Designing a nanobody against an archaeal DUF86 domain-containing protein

A tyrosine stands out on the helical face of the target, a DUF86 domain-containing protein from Archaea. Its ring offers a flat nonpolar surface tipped with a hydroxyl group, in a site that also holds aliphatic side chains, glutamines and acidic residues. Both the structures and the binding effects described here are computed, not measured.

Target sequence: MGLNKQLRDVLEQLIDDTIMQSADFVNIARSFRPLVSNDADFALGIAVGEIIGGFYNYFTVMNRRVMNQEELLEMYYIIRGRAEEMKRAILGT

Starting nanobody: QVQLVESGGALVQPGGSLRLSCAASGFTVSKYGMSWYRQAPGKEREWVAAIRKIGGKTSYEDSVKGRFTISRDDARNTVYLQMNSLKPEDTAVYYCARLNSARGFLSFYWGQGTQVTVSS

The two are predicted to dock like this:
């Protein structure tokens, strides 16, 4: 059994909020030039990393356990399902 | 400072209706996900409903779907929970909540709660 409805909603809200911060991720990516050649892909990586880290910590604190395999896979599935939206927000910065 | 103030809780009979209000200050409700939780005596606080940002999708816990409706009024900076076909198991303190998820850090703002009692 994967994430319950409340946890899925929290993850979706976190993704919404992360999209609103796209300019920050672009700025971070630019600060890594010339080490980083694709600013948009790097910024997407930062955004996804912050979502994974934030949600994992939230889950662990609230449930007093780590996510199991099914829960992790569902989290990745949801994030991947919104990746194009996140990249569009980054490119529109 | 962020504040959430719930109102509208009352004693109602089974089958009745009630509308809860959550007046927000210190932020604009349309810019955040907003939610309702409830806590019955001796039980953990449980999620009831949520509404995402402006024009946002609504979601509901299975036991209230079709009976409860979350909405918001941007002009009044207020979130509502319309509760229809109330049952004794809906008896609880109802809390309005804002989930703050800046930069992957999650935090909660809660209201003080409003008591809903459903009994004959």
């Amino acid at each position: 059994m994967g994430l319950n409805k409340q946890l899925r909603d929290v993850l979706e809200q976190l993704i919404d909020d992360t999209i609103m911060q796209s300019a920050d991720f672009v700025n971070i990516a630019r600060s890594f030039r010339p080490l980083v050649s694709n600013d948009a892909d790097f910024a997407l990586g930062i955004a996804v990393g912050e979502i994974i880290g934030g949600f994992y910590n939230y889950f662990t604190v609230m449930n007093r356990r780590v996510m199991n395999q099914e829960e992790l896979l569902e989290m990745y599935y949801i994030i991947r399902g919104r990746a194009e939206e996140m990249k569009r927000a980054i490119l529109g910065t | 400072q962020v504040q959430l103030v719930e109102s509208g809780g009352a004693l109602v009979q089974p089958g009745g209706s009630l509308r809860l209000s959550c007046a927000a200050s210190g932020f604009t409700v349309s810019k955040y996900g907003m939610s309702w939780y409830r806590q019955a005596p001796g039980k953990e606080r449980e999620w009831v409903a949520a509404i995402r940002k402006i024009g946002g999708k609504t979601s509901y816990e299975d036991s209230v779907k079709g009976r409860f409706t979350i909405s918001r009024d941007d002009a009044r900076n207020t979130v509502y929970l319309q509760m229809n076909s109330l049952k004794p198991e809906d008896t609880a303190v109802y809390y309005c909540a804002r989930l703050n998820s800046a930069r992957g850090f999650l935090s909660f703002y809660w209201g003080q709660g409003t008591q809903v009692t459903v009994s004959s």

Residues are numbered sequentially along each chain, not by an antibody scheme. In the binder's framework, Tyr37 hydrogen-bonds to target Gln6, Trp47 rests against Lys5 and Gln6, and Asp62 forms a salt bridge with Lys5. This design is the first running best.

Variant 1. R52N+S59Y+A102K alters CDR2 and CDR3. Binder Arg52 forms salt bridges with target Glu12 and Asp16, close to the like-charged Arg82, while Ser59 and Ala102 graze target Asp9 and Gln21, respectively. Predicted recognition of the target is poorer than in the running best. The variant cannot be placed reliably, but a plausible cause is that neutral asparagine cannot pair with the acidic residues as arginine does.

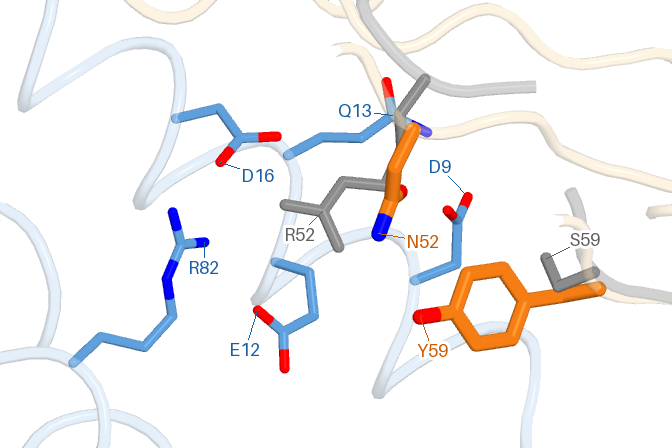
R52N and S59Y near target Asp9, Glu12 and Asp16, with old side chains gray, new ones orange and target residues blue. Each close-up shows one of several predicted models, with close polar atoms joined by dashes; only those that persist from model to model count as bonds in the text.

Variant 2. G33Y+R52N+S59D replaces the same arginine, along with binder Gly33 in CDR1, which brushes target Gln13, and Ser59, beside target Asp9. The combination probably impairs binding. Its contacts are uncertain, though removing a positive charge and adding a negative one seems ill suited to this acidic stretch.

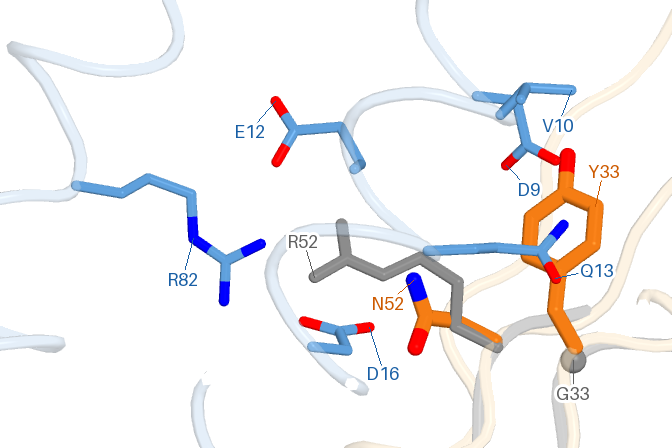
R52N and G33Y, overlaid on the earlier design's pose, with target Glu12, Gln13 and Asp16.

Variant 3. S101G+G104A moves a glycine within CDR3. Binder Ser101 hydrogen-bonds to target Asp17, and Gly104 has marginal contact with target Glu50 and Gly54. Modelled binding deteriorates, and no dependable arrangement emerges. The missing hydroxyl or altered loop flexibility could contribute, but the mutations cannot be judged separately.

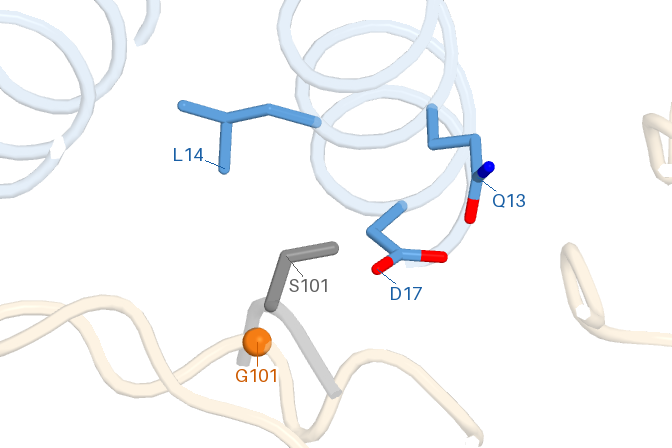
S101G with target Gln13, Leu14 and Asp17.

Variant 4. S101Y+F108W enlarges two CDR3 residues: Ser101, the partner of target Asp17, and Phe108, which lies against the target's tyrosine, Tyr58. Recognition is predicted to be poorer than in the running best. The new rings have no trustworthy placement. At least one may be difficult to accommodate, although this pair cannot show which.

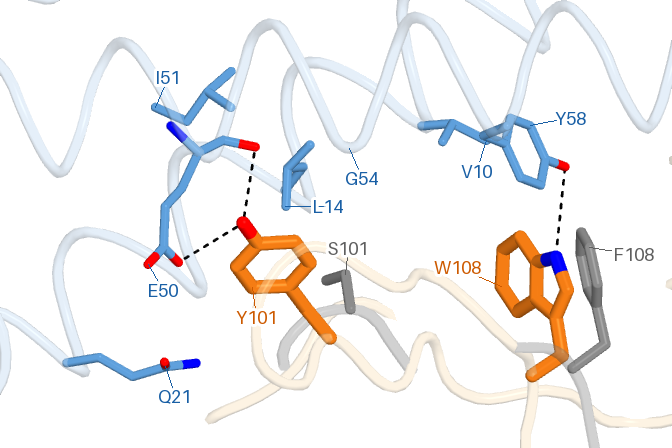
S101Y and F108W with target Val10, Leu14, Glu50 and Tyr58.

Variant 5. S101G+G104F+F108L redistributes bulk along CDR3, at the positions facing target Asp17, Glu50 and Tyr58, respectively. It probably makes little difference to binding and is not carried forward. Binder Gly101 loses the hydrogen bond and Leu108 scarcely reaches Tyr58, while Phe104 gains a backbone hydrogen bond to target Asn57. Gain and losses may roughly cancel.

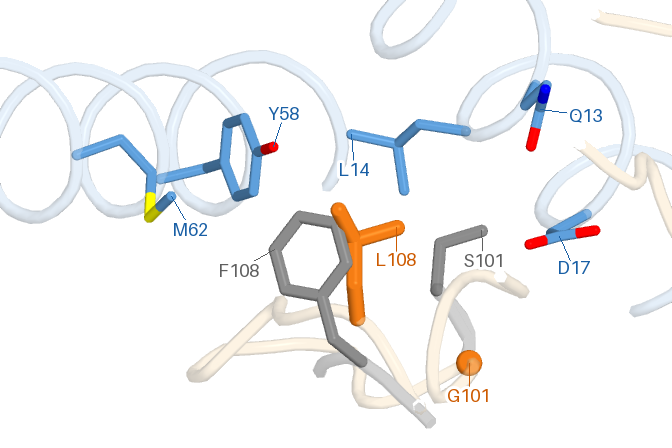
S101G and F108L with target Leu14, Asp17 and Tyr58.

Variant 6. R52L alone substitutes a hydrocarbon side chain for the binder arginine that lies along target Glu12 and pairs with both Glu12 and Asp16. Computed binding deteriorates. No reliable geometry results, but this single mutation isolates the position: nonpolar bulk apparently cannot replace arginine's salt bridges, even with any repulsion from target Arg82 removed.

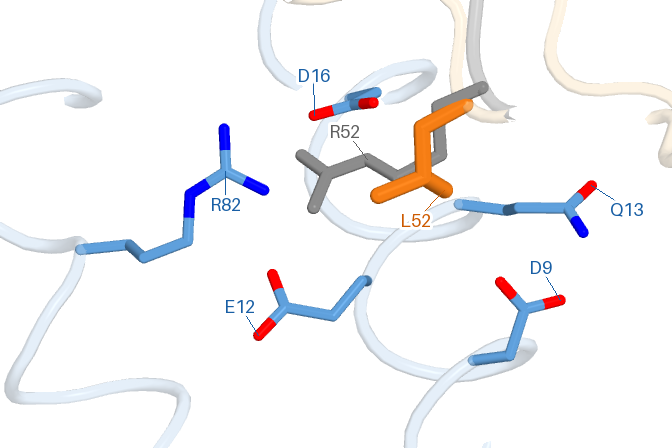
R52L with target Glu12, Asp16 and Arg82.

Variant 7. S101T+A102S+R103E changes consecutive CDR3 residues. Binder Ser101 bonds to target Asp17, Ala102 skims Gln21, and Arg103 forms a salt bridge with Glu50. Expected recognition is poorer than in the running best. The new contacts are unresolved. Charge reversal opposite Glu50 is a reasonable suspect, though the other mutations may share responsibility.

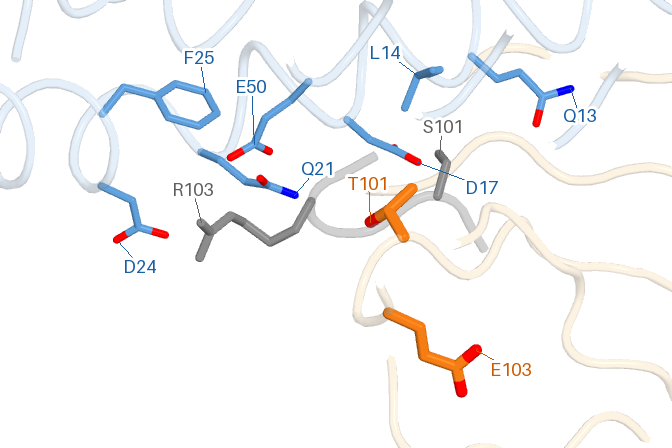
S101T and R103E with target Asp17, Gln21, Asp24 and Glu50.

Variant 8. A50Y+L106Y introduces tyrosines in CDR2 and CDR3. Binder Ala50 lightly contacts target Asp9 and Gln13, whereas Leu106 nestles against target Leu14 and Tyr58. The pair is predicted to impair binding. The complex is poorly defined, so crowding by either larger side chain remains an inference.

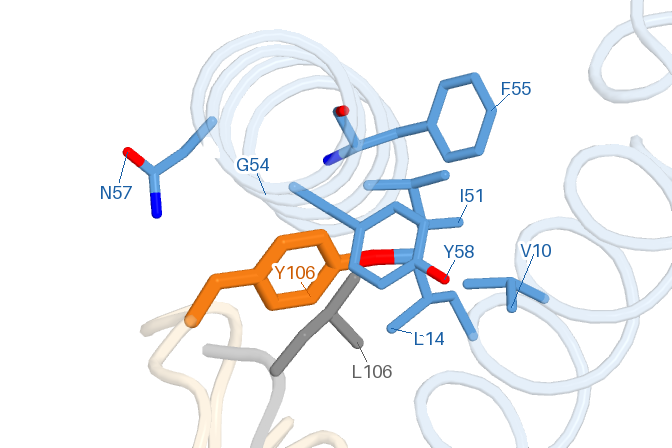
L106Y with target Leu14, Gly54, Phe55 and Tyr58.

Variant 9. S59Y+L106F places aromatic rings at binder Ser59, near target Asp9, and at Leu106, against target Leu14 and Tyr58. Modelled binding deteriorates, again without a dependable structure. Together with variant 8, this suggests that leucine fits position 106 better than a ring, although neither replacement is tested alone.

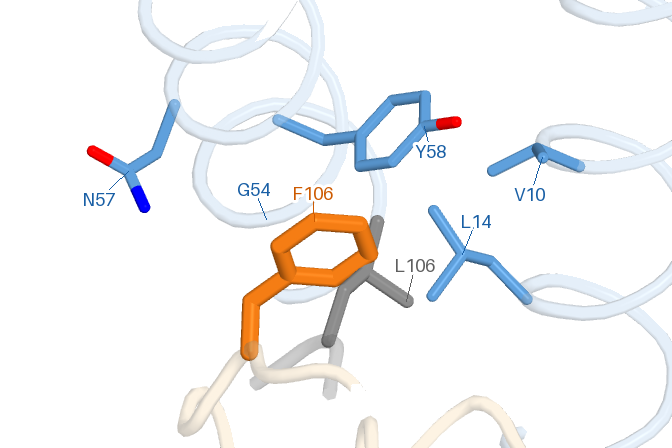
L106F with target Val10, Leu14, Gly54 and Tyr58.

Variant 10. F108W by itself enlarges the binder ring that rests on target Tyr58. Predicted recognition is improved over the running best, and the mutation is carried forward. Trp108 reaches target Val10 and hydrogen-bonds to Tyr58. The indole probably suits this spot because it combines a broader nonpolar face with a hydrogen-bond donor. The setback in variant 4 therefore points to S101Y, alone or in combination with the tryptophan.

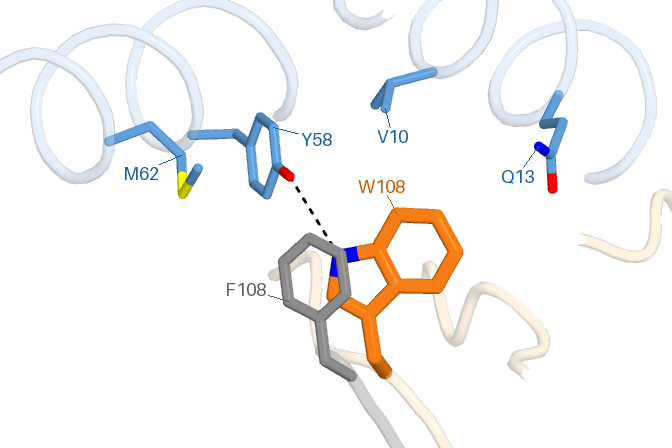
F108W with target Val10, Gln13, Tyr58 and Met62.

Variant 11. G104E adds an acidic side chain to CDR3, where binder Gly104 only grazes target Glu50 and Gly54. It is predicted to impair binding severely. No contacts can be assigned with confidence. Repulsion from Glu50 or a disturbed loop conformation is possible; size alone is less convincing, since variant 5 tolerates phenylalanine here.

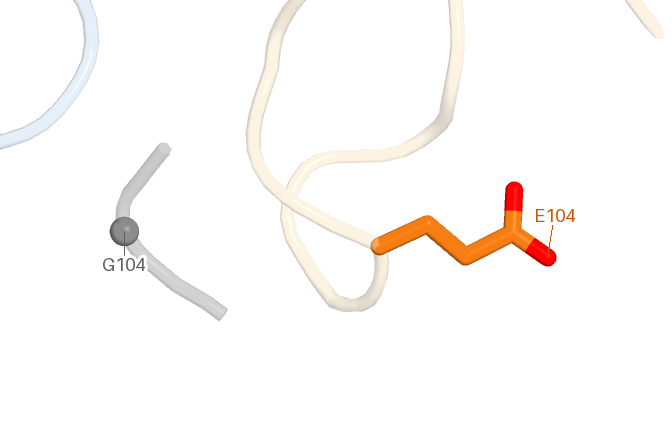
G104E overlaid on the earlier design's pose, with no target residue near enough to be drawn.

Variant 12. T28A+I54Y changes binder Thr28 in CDR1, which has no consistent target contact, and Ile54 in CDR2, which leans on target Asp16. Computed binding improves, and both mutations join the running best. Neither Ala28 nor Tyr54 steadily engages the target, so the contacts do not explain the gain.

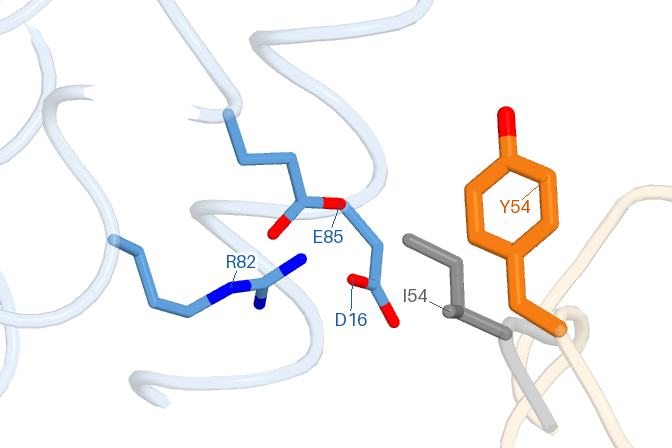
I54Y with target Asp16, Arg82 and Glu85.

Variant 13. R52H+S59Y+L99K replaces the binder's salt-bridging Arg52, the peripheral Ser59, and Leu99 in CDR3, which sits against target Gln13 and Leu14. Predicted recognition is far poorer than in the running best, and the binding geometry is uncertain. Histidine is shorter than arginine and mostly neutral, while lysine brings charge to a partly nonpolar contact. Either could be costly.

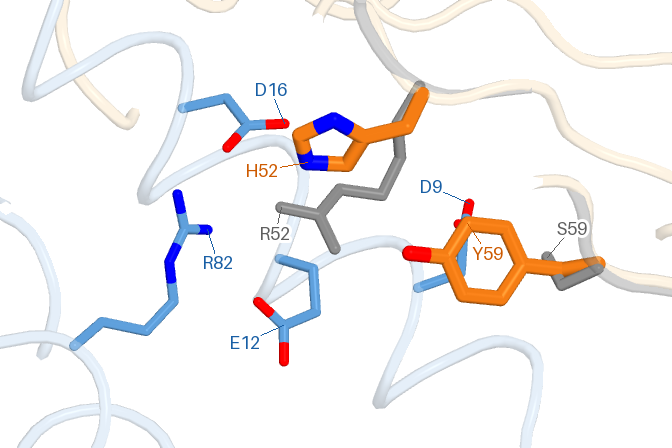
R52H and S59Y, overlaid on the earlier design's pose, with target Asp9, Glu12 and Asp16.

Variant 14. K53Y+S101R changes binder Lys53 in CDR2, which lies against target Asp16 and hydrogen-bonds to its backbone, and Ser101, bonded to target Asp17. The pair is expected to impair binding greatly. Tyr53 meets target Asp16 and Met20 without the backbone bond. Arg101 contacts target Leu14, hydrogen-bonds to Gln21 and pairs with Glu50. Elsewhere, however, binder Tyr32 loses contact with Met20, and Leu99 with Gln13. These losses may outweigh the attractive new interactions.

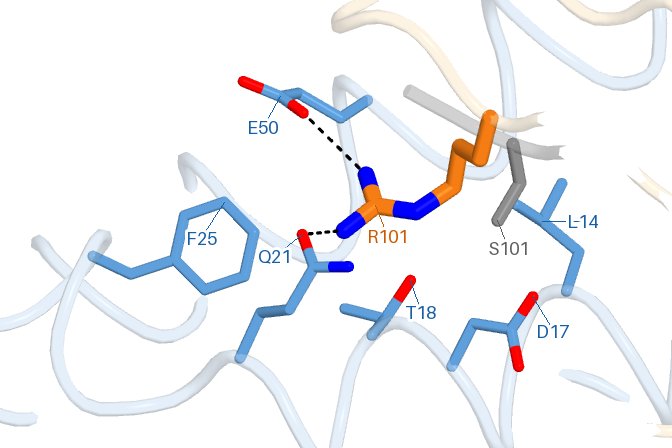
S101R with target Leu14, Asp17, Gln21 and Glu50.

Variant 15. Y32F+S101K+R103Q alters binder Tyr32 in CDR1, which rests on target Met20, together with Ser101 and Arg103, the partners of target Asp17 and Glu50. Modelled binding improves, and all three mutations are kept. Phe32 retains the Met20 contact. Lys101 extends along target Leu14, Asp17 and Thr18, hydrogen-bonds to Gln21 and takes over the salt bridge with Glu50, which Gln103 hardly reaches. Moving the positive charge to a position that also offers packing plausibly helps, though no mutation is isolated.

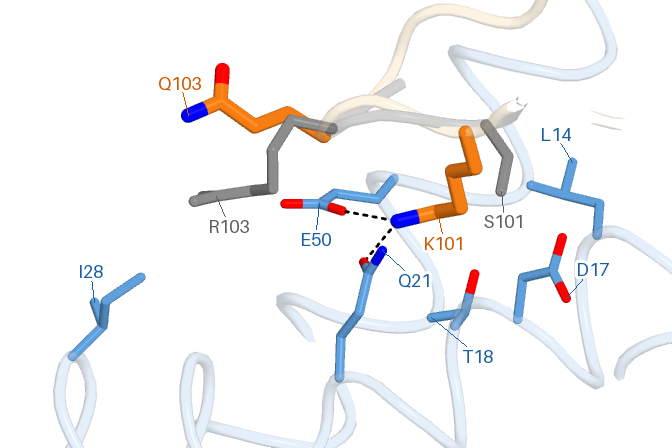
S101K and R103Q with target Leu14, Asp17, Thr18, Gln21 and Glu50.

Variant 16. F32M+S35R+R52K replaces binder Phe32, against target Met20; Ser35 in CDR1, which brushes target Asp9 and Gln13; and Arg52, paired with target Glu12 and Asp16. Predicted recognition is far poorer than in the running best, with no reliable placement. Lysine keeps the charge but may not span the acids as arginine's forked end does. Added bulk at position 35 or loss of the ring at 32 could also be responsible.

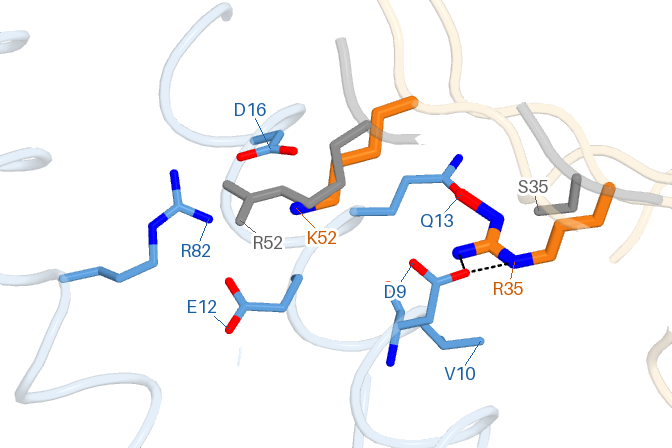
R52K and S35R with target Asp9, Glu12, Gln13 and Asp16.

The best design overall is variant 15, which carries T28A+Y32F+I54Y+S101K+R103Q+F108W relative to the start. Its predicted binding is far better than that of the starting nanobody, and its interface is modelled with moderate confidence.

Final sequence: QVQLVESGGALVQPGGSLRLSCAASGFAVSKFGMSWYRQAPGKEREWVAAIRKYGGKTSYEDSVKGRFTISRDDARNTVYLQMNSLKPEDTAVYYCARLNKAQGFLSWYWGQGTQVTVSS

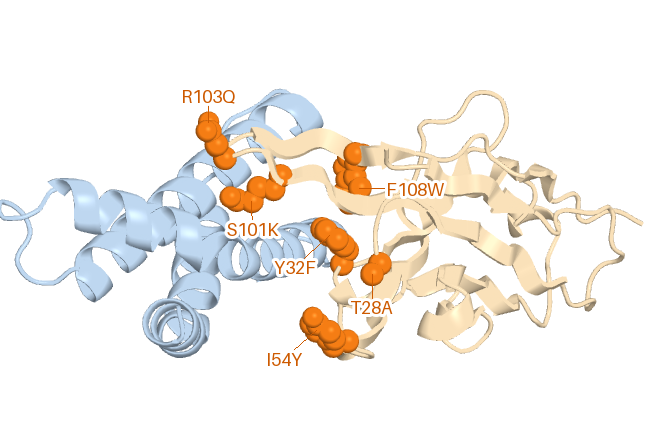
The whole final complex, with the target pale blue, the binder pale orange and side chains that differ from the start as orange spheres.

Against this target, the predictions favor a binder that covers the nonpolar patch and supplies well-placed positive charges to the acids nearby. Target Val10, Leu14 and Tyr58 are best served by tryptophan at binder position 108, with leucines at 99 and 106. Arginine at 52 pairs with target Glu12 and Asp16, and every variant that replaces it fares worse. Lysine at 101, accompanied by Phe32 and Gln103, combines packing with a salt bridge to target Glu50. Binder Phe32 covers target Met20, Lys53 lies against Asp16, and framework residues Tyr37, Trp47 and Asp62 hold target Lys5 and Gln6.

The predictions disfavor glutamate at binder position 104. Less certainly, because the evidence comes from combined mutations, they also disfavor acidic residues at 59 and 103, lysine at 99, and aromatic rings at 53, 59, 101 and 106. New contacts appear most useful when the binder's existing packing survives alongside them.